# Designing a minibinder against a Bacillaceae nucleotidyltransferase domain protein

The target is a nucleotidyltransferase domain-containing protein from Bacillaceae.

Target sequence: MSRHELRDHNLPKERDKLLQCILNDLTNDPDVLGIYLGGSLAKGNYDRYSDIDLHIIVSPESRNEFIRNKCVRPRKWGTVLFFEGHPSTPVIVSHFDCFVKVDTFYKEPGELTPLSLAVWIESTL

Starting binder, 66 residues: MSAEDLADYAREIIRPYVERGIEFGIDSSGDETRVEIYPDSPVSPEEAEELKALVLAWRDFWRERR

Here is the predicted structure of the unmutated complex.
Amino acid sequence: MSRHELRDHNLPKERDKLLQCILNDLTNDPDVLGIYLGGSLAKGNYDRYSDIDLHIIVSPESRNEFIRNKCVRPRKWGTVLFFEGHPSTPVIVSHFDCFVKVDTFYKEPGELTPLSLAVWIESTL
Amino acid sequence: MSAEDLADYAREIIRPYVERGIEFGIDSSGDETRVEIYPDSPVSPEEAEELKALVLAWRDFWRERR
Repeated sequence: MSRHELRDHNLPKERDKLLQCILNDLTNDPDVLGIYLGGSLAKGNYDRYSDIDLHIIVSPESRNEFIRNKCVRPRKWGTVLFFEGHPSTPVIVSHFDCFVKVDTFYKEPGELTPLSLAVWIESTL
Repeated sequence: MSAEDLADYAREIIRPYVERGIEFGIDSSGDETRVEIYPDSPVSPEEAEELKALVLAWRDFWRERR
């Protein structure tokens, strides 16, 4: 098995480990009202290269604070090499040094729309 | 250097800067993609251009696989 195939073979393990760190952090935050996964992880058609599409439902009173800190909080989950995004949006992409990408979406309960596919991890709604 | 080696190389070059507290970001919201380094004072202009290229190469490498 080549160096690159061994690297890529380990991506699902790194993704699962990172997801557990994310969940441990978020489930202890009283302003986090819900957590669900989108994308291929929710649809069940994921592969070794699939991102984590992370949706975090936050209290309306704290929404702006979560957005303001969106490049800070992912550092609690792992080592981030760089971010993609714009300061004013509720979305941030984090590229971790384990090669896993996390797309993080912040929204309040009033911004939820009916979803055909979602995997809910936690909800106090 | 092969495309497969580039992602690993980019990580090894970028990681020490991150460990020193330097942030890297990509902003594609405008007409041009911008790569930013913050704080940029400890990084020479030549260093900065190389680092920005590596960040973009990393993103492009993984985009093709996703």

The target's site includes a charged helix bearing R3, H4, R7 and D8, an exposed strand edge around F83, and a hydrophobic patch formed by L81, F82 and F99. The binder's first helix (positions 4 to 18) runs past the charged helix and the patch. Its first strand pairs with the target's edge through F24 and I26, and its second helix lays W58 and W62 on the patch.

All structures and binding effects here are computed, not measured. Each candidate adds mutations to the running best and is compared with it.

## I14L, I26L and W58F

Status of this candidate: predicted affinity diminished versus the starting design. Binder L14 only grazes target L81, while L26 and F58 keep their predecessors' partners. Binder E4 loses its bonds to target R7. The smaller ring at 58 may fill the patch less well, but its effect is not isolated.

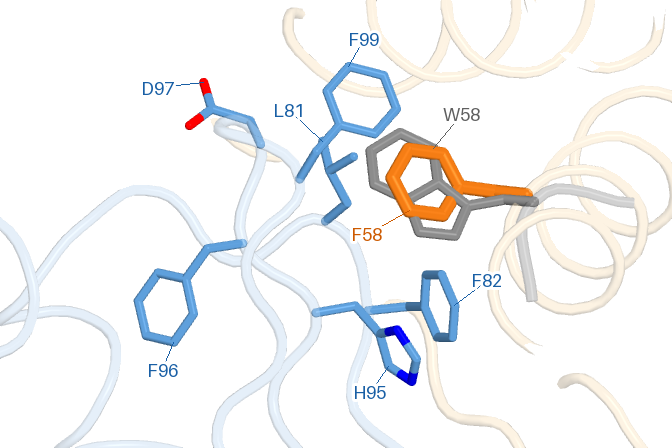
W58F beside target L81, F82 and F99, with the old side chain gray, the new one orange and target residues blue. The close-ups each come from a single predicted structure, whose polar contacts are dashed; the text follows the consensus of the predictions, so the two can differ.

## E4D, D8E, I14L and I26L

Binding-wise, this variant is predicted to be improved. Binder D4 keeps a salt bridge to target R7 and no longer crowds target D8 with like charge. Binder E8, one carbon longer than aspartate, still bridges to R7 and also packs on target H4 and F99. Both leucines appeared in the previous candidate, so the acidic swaps or keeping W58 probably explain the difference. All four mutations carry forward.

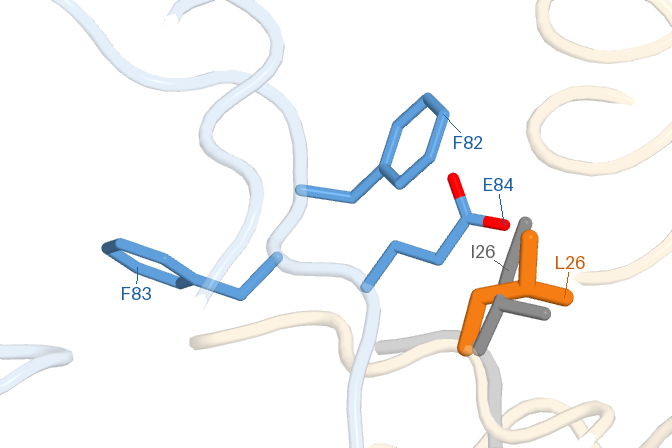
I26L beside target F82, F83 and E84.

## F24V and W58M

These mutations greatly weaken predicted binding. Binder V24 still pairs with the backbone of target F83, and M58 still touches target L81, F82 and F99. The partners persist, but two large aromatic rings are gone, which plausibly leaves the patch poorly covered.

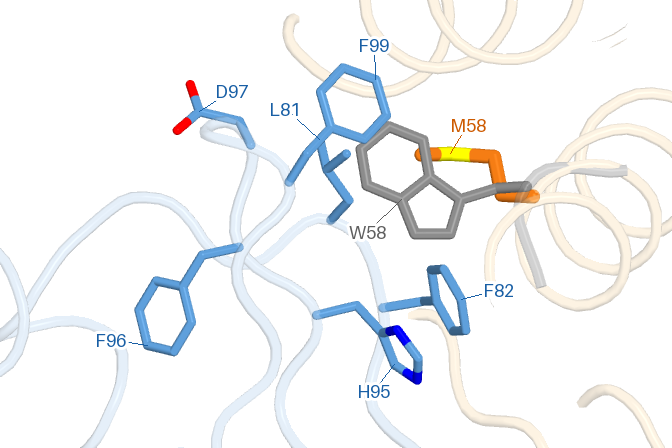
W58M beside target L81, F82 and F99.

## E8M and F61P

Status of this pair: predicted affinity sharply diminished. No reliable bound arrangement emerges, so the new contacts are unknown. Methionine cannot reproduce binder E8's salt bridge to target R7, and proline is likely to disrupt the second helix.

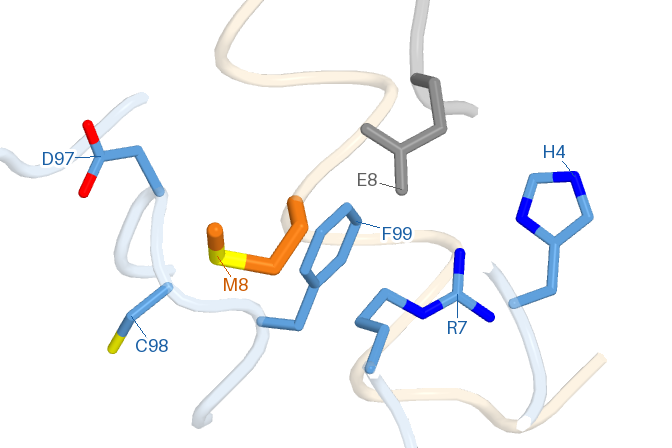
E8M, with the variant laid onto the earlier design's pose, near target H4, R7 and F99.

## E23K, F24Y and R65K

Binding-wise, the modelled variant is severely impaired. Binder K23 puts a positive charge where glutamate bridged to target R75, and Y24 loses the backbone pairing with target F83. Binder K65 gains a salt bridge to target D8, apparently too little to offset a loosened strand.

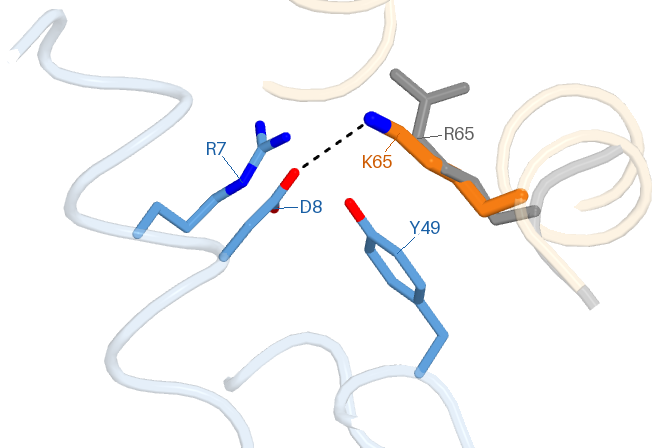
R65K beside target R7, D8 and Y49.

## D4W and G25Y

This pair weakens predicted binding. Binder W4 spreads over target H4, R7, D8 and F99, and Y25 reaches target C71, F83, P87 and I92. The many added contacts do not explain the decline, though W4 does give up the salt bridge to R7.

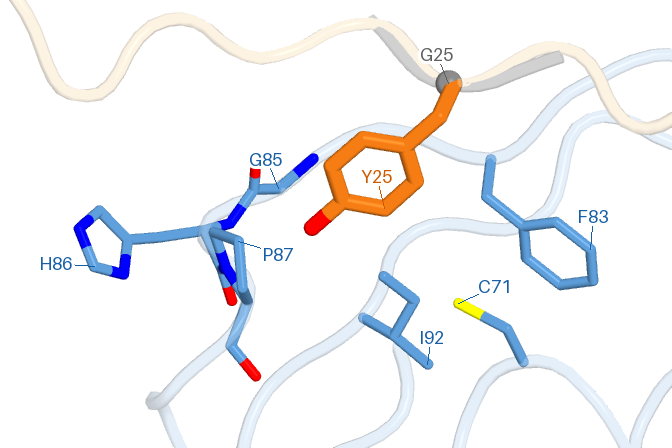
G25Y among target C71, F83, P87 and I92.

## R11A, E23Q and W58F

Status of this trio: predicted affinity roughly retained. Binder A11 loses arginine's contacts with target L81 and D97 but still touches F99. Binder Q23 gives up the bridge to target R75, and F58 keeps tryptophan's partners. Those lost contacts seem dispensable, unless gains and losses cancel. The running best stays.

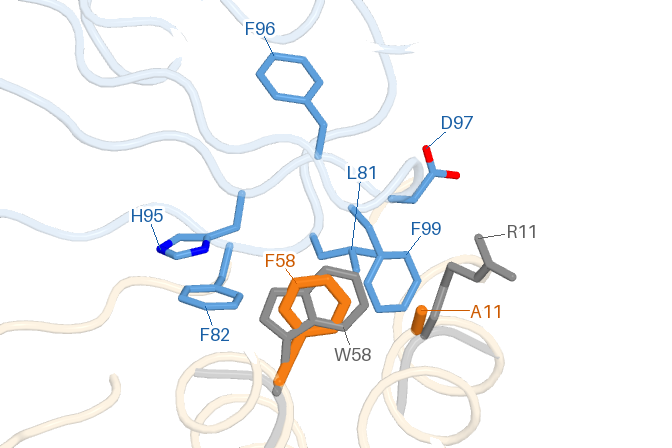
W58F and R11A beside target L81, F82, D97 and F99.

## E23Q and G25V

Binding-wise, this variant is predicted to be improved. Binder Q23 again packs on target F83 without the R75 bridge, and V25 only brushes target F83 and G85. The contacts offer little explanation, but valine favors strand geometry far more than glycine and may steady the pairing edge. Both mutations carry forward.

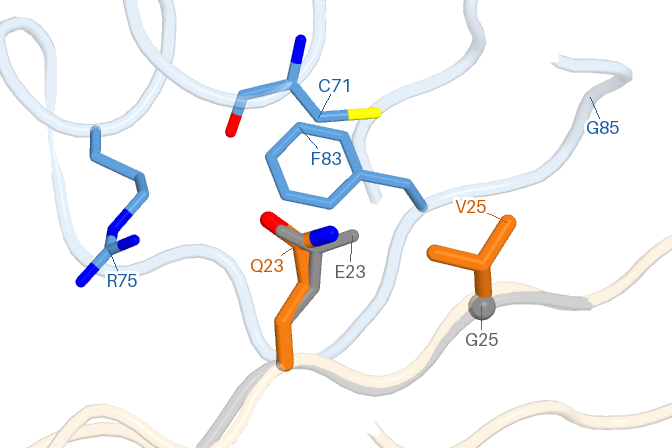
E23Q and G25V near target C71, R75, F83 and G85.

## D4R, Q23L and R66F

These mutations weaken modelled binding. Binder R4 bridges to target D8 but now faces the like charge of target R7. Binder F66 trades a salt bridge to target D51 for packing on Y49, while L23 still packs on target F83. The charge changes are the likelier cost.

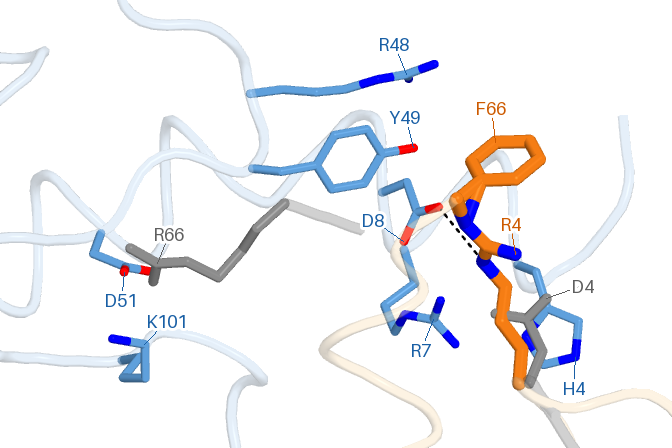
D4R and R66F near target R7, D8, Y49 and D51.

## E8Q, R15E, R59K and R65E

Status of this set: predicted affinity greatly diminished. Binder E8 had been bridging target R3 and R7, whereas neutral Q8 holds no lasting contact. Binder E15 turns attraction to target D97 into repulsion, and E65 stops packing on target Y49. A new bridge from binder K59 to target E84 does not appear to compensate.

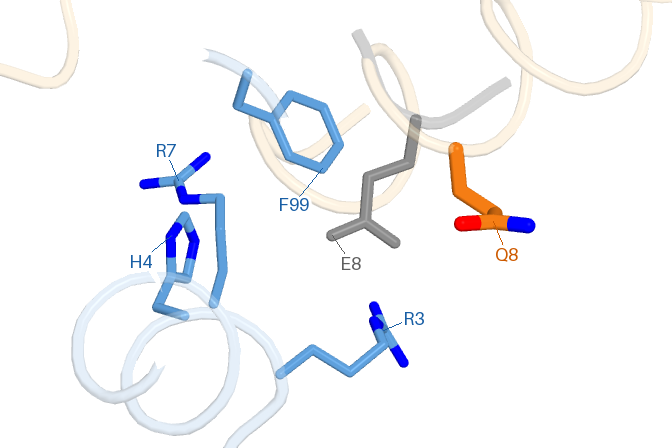
E8Q near target R3, H4, R7 and F99.

## R11Y, L14I, S28R and R65K

Binding-wise, the prediction is for severe impairment. Binder Y11 loses arginine's contact with target F99 and its hydrogen bond to the D97 backbone, while I14 still just grazes target L81. Binder R28 and K65 gain bridges to target E84 and D8, but binder R15 loses its bridge to D97. The bulky ring may unsettle the first helix.

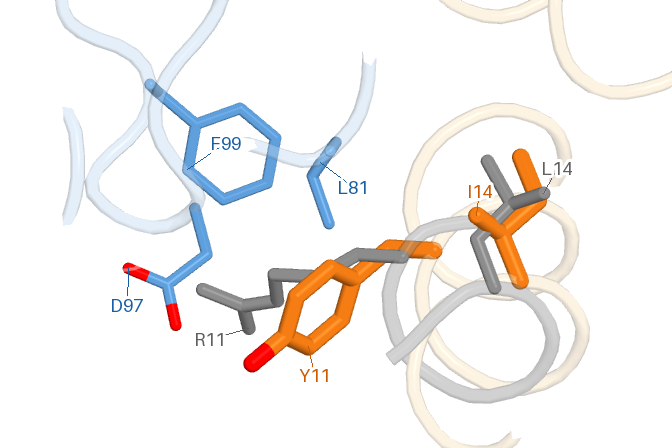
R11Y and L14I beside target L81, D97 and F99.

## D5V, R11K and L14A

These mutations greatly weaken predicted binding. Binder K11 reproduces arginine's contacts, so suspicion falls on the other two. Binder V5 loses the salt bridge to target R3 and the hydrogen bond to H4. A14 no longer reaches target L81 and may also leave a gap within the binder.

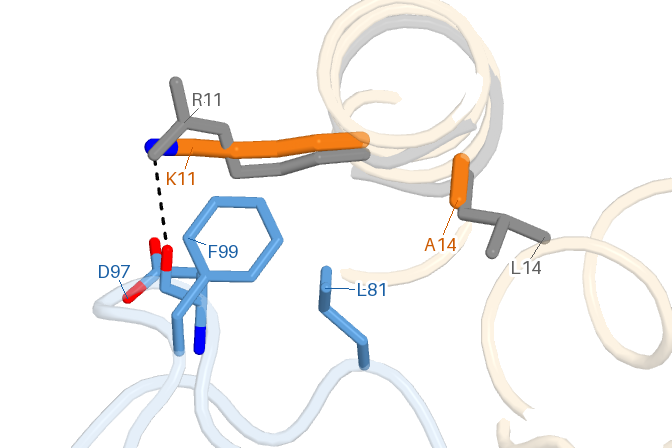
R11K and L14A near target L81, D97 and F99.

## D4E, E8Q and R65L

Status of this trio: predicted affinity sharply diminished. Binder E4 keeps the bridge to target R7, but Q8 again forfeits both arginine bridges, and L65 leaves target Y49. Glutamine has nearly the shape of glutamate, so its recurrence in poor candidates suggests that charge matters at position 8.

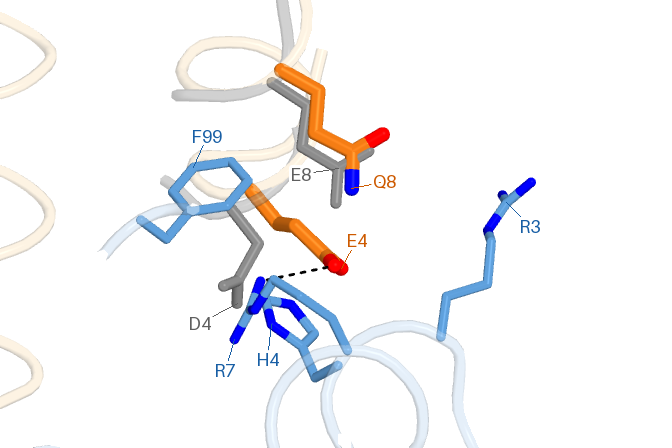
D4E and E8Q near target R3, H4, R7 and F99.

## D5N and E8N

Binding-wise, the modelled variant is impaired. Both binder asparagines hydrogen-bond to target H4, but the bridges to target R3 and R7 vanish, as does position 8's packing on F99. Neutral amides seem a poor substitute for acids facing this basic surface.

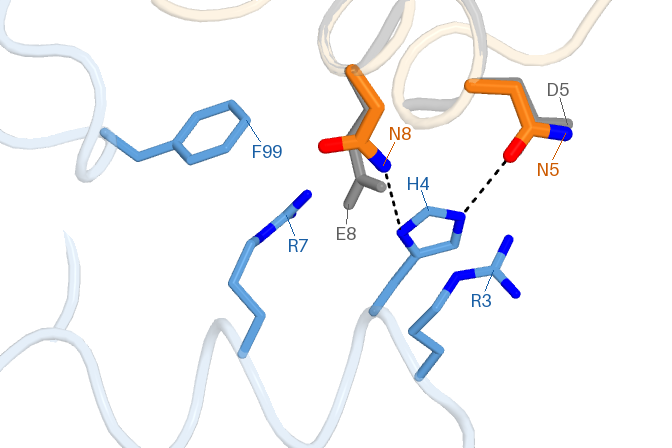
E8N and D5N near target R3, H4, R7 and F99.

## G21P and L26N

This pair greatly weakens predicted binding. Binder N26 loses leucine's packing on target F82 and its backbone bonds to F83 and G85. The binder settles differently, with P21 on target R75, V80 and F83, and binder I22 pairing with F83. The shifted strand pairing is probably a poorer fit.

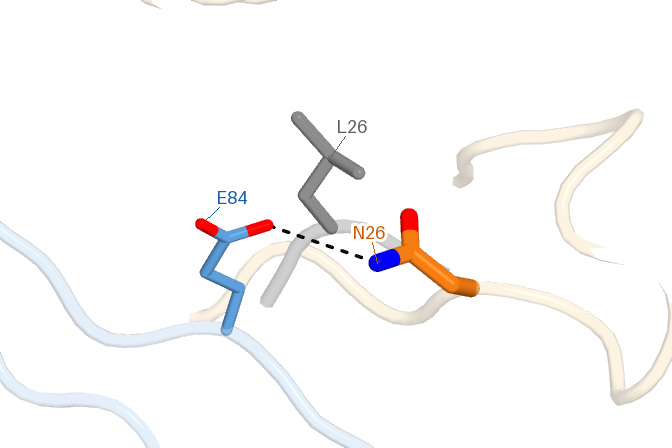
L26N near target E84, with the old binder laid onto the new pose.

## E8D and F24K

Status of this pair: predicted affinity greatly diminished. Binder D8 keeps both arginine bridges but no longer packs on target H4 or F99. Binder K24 preserves the backbone pairing, yet sets a charge against hydrophobic target F82. Lost nonpolar contact at either position could be responsible.

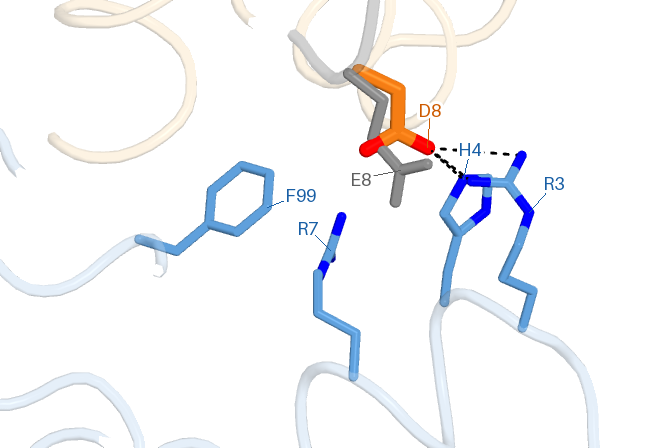
E8D near target R3, H4, R7 and F99.

## R15Q and F61L

Binding-wise, the variant is predicted to be severely impaired. Binder Q15 reduces the salt bridge with target D97 to a neutral hydrogen bond. Binder L61 loses phenylalanine's packing on target F99, and W58 loses a hydrogen bond to target H95. Both helices appear less firmly held.

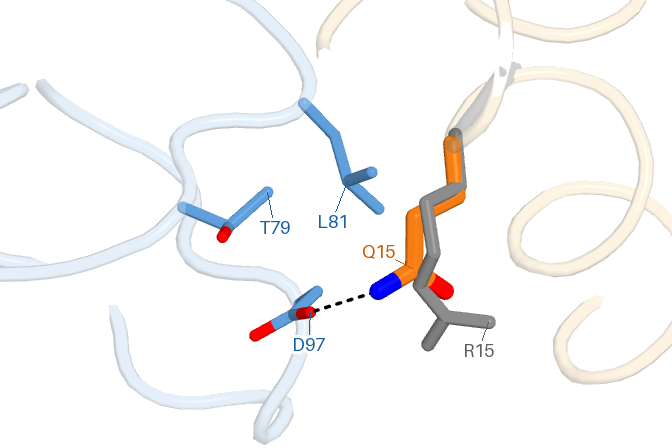
R15Q near target T79, L81 and D97.

## R11A, D27E and W62M

These mutations strengthen predicted binding. Binder M62 leaves target Y49 and packs on H95 and F99, perhaps because its flexible chain fits there better than a rigid ring. Binder A11 sheds most of arginine's contacts, while L14 now packs on target L81. Binder E27 only skims the target loop, but neighboring S28 gains a backbone hydrogen bond to target H86. No single mutation can take the credit, and all three carry forward.

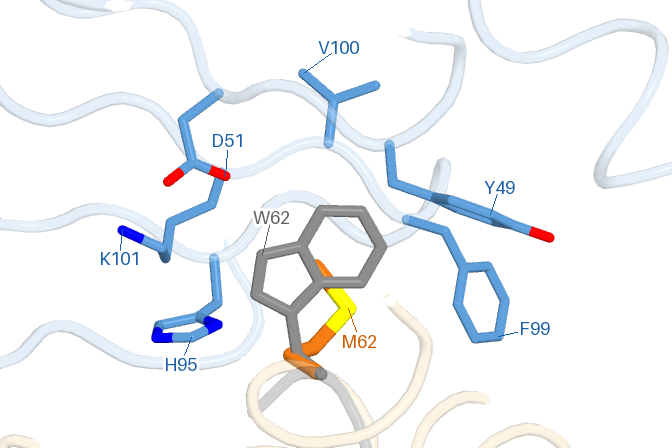
W62M among target Y49, H95 and F99.

## What the target wants from a binder

The overall best design carries E4D, D8E, R11A, I14L, E23Q, G25V, I26L, D27E and W62M. Its predicted binding is far better than the start's, and its interface is modelled with confidence.

Final sequence: MSADDLAEYAAEILRPYVERGIQFVLESSGDETRVEIYPDSPVSPEEAEELKALVLAWRDFMRERR

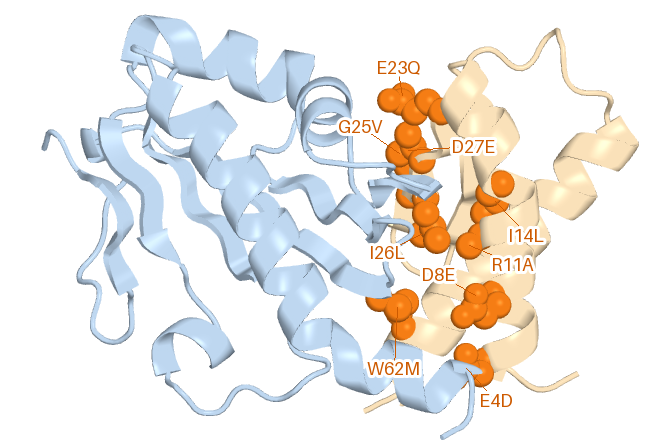
The final complex, with the target pale blue, the binder pale orange and side chains that differ from the start as orange spheres.

Since mutations always came in groups, preferences at single positions are inferences. The predictions favor acids at binder positions 4, 5 and 8, facing target R3, H4 and R7. Glutamate suits position 8, where it offers both charge and reach to target F99. Binder R15 supplies the matching charge for target D97.

They also favor a strand paired with target F83 and G85, with hydrophobic F24 and L26 against target F82 and valine between them. Binder L14, V18, V55, W58, F61 and M62 cover the hydrophobic patch, and R65 rests on target Y49. Position 11 can be small, and position 23 needs no charge.

The predictions argue against neutralizing the first helix's acids or R15, putting polar residues at 24 or 26, placing proline in the second helix, and stripping aromatic bulk from 24 and 58 together. Extra contacts or new salt bridges at the margins do not appear to repay such losses.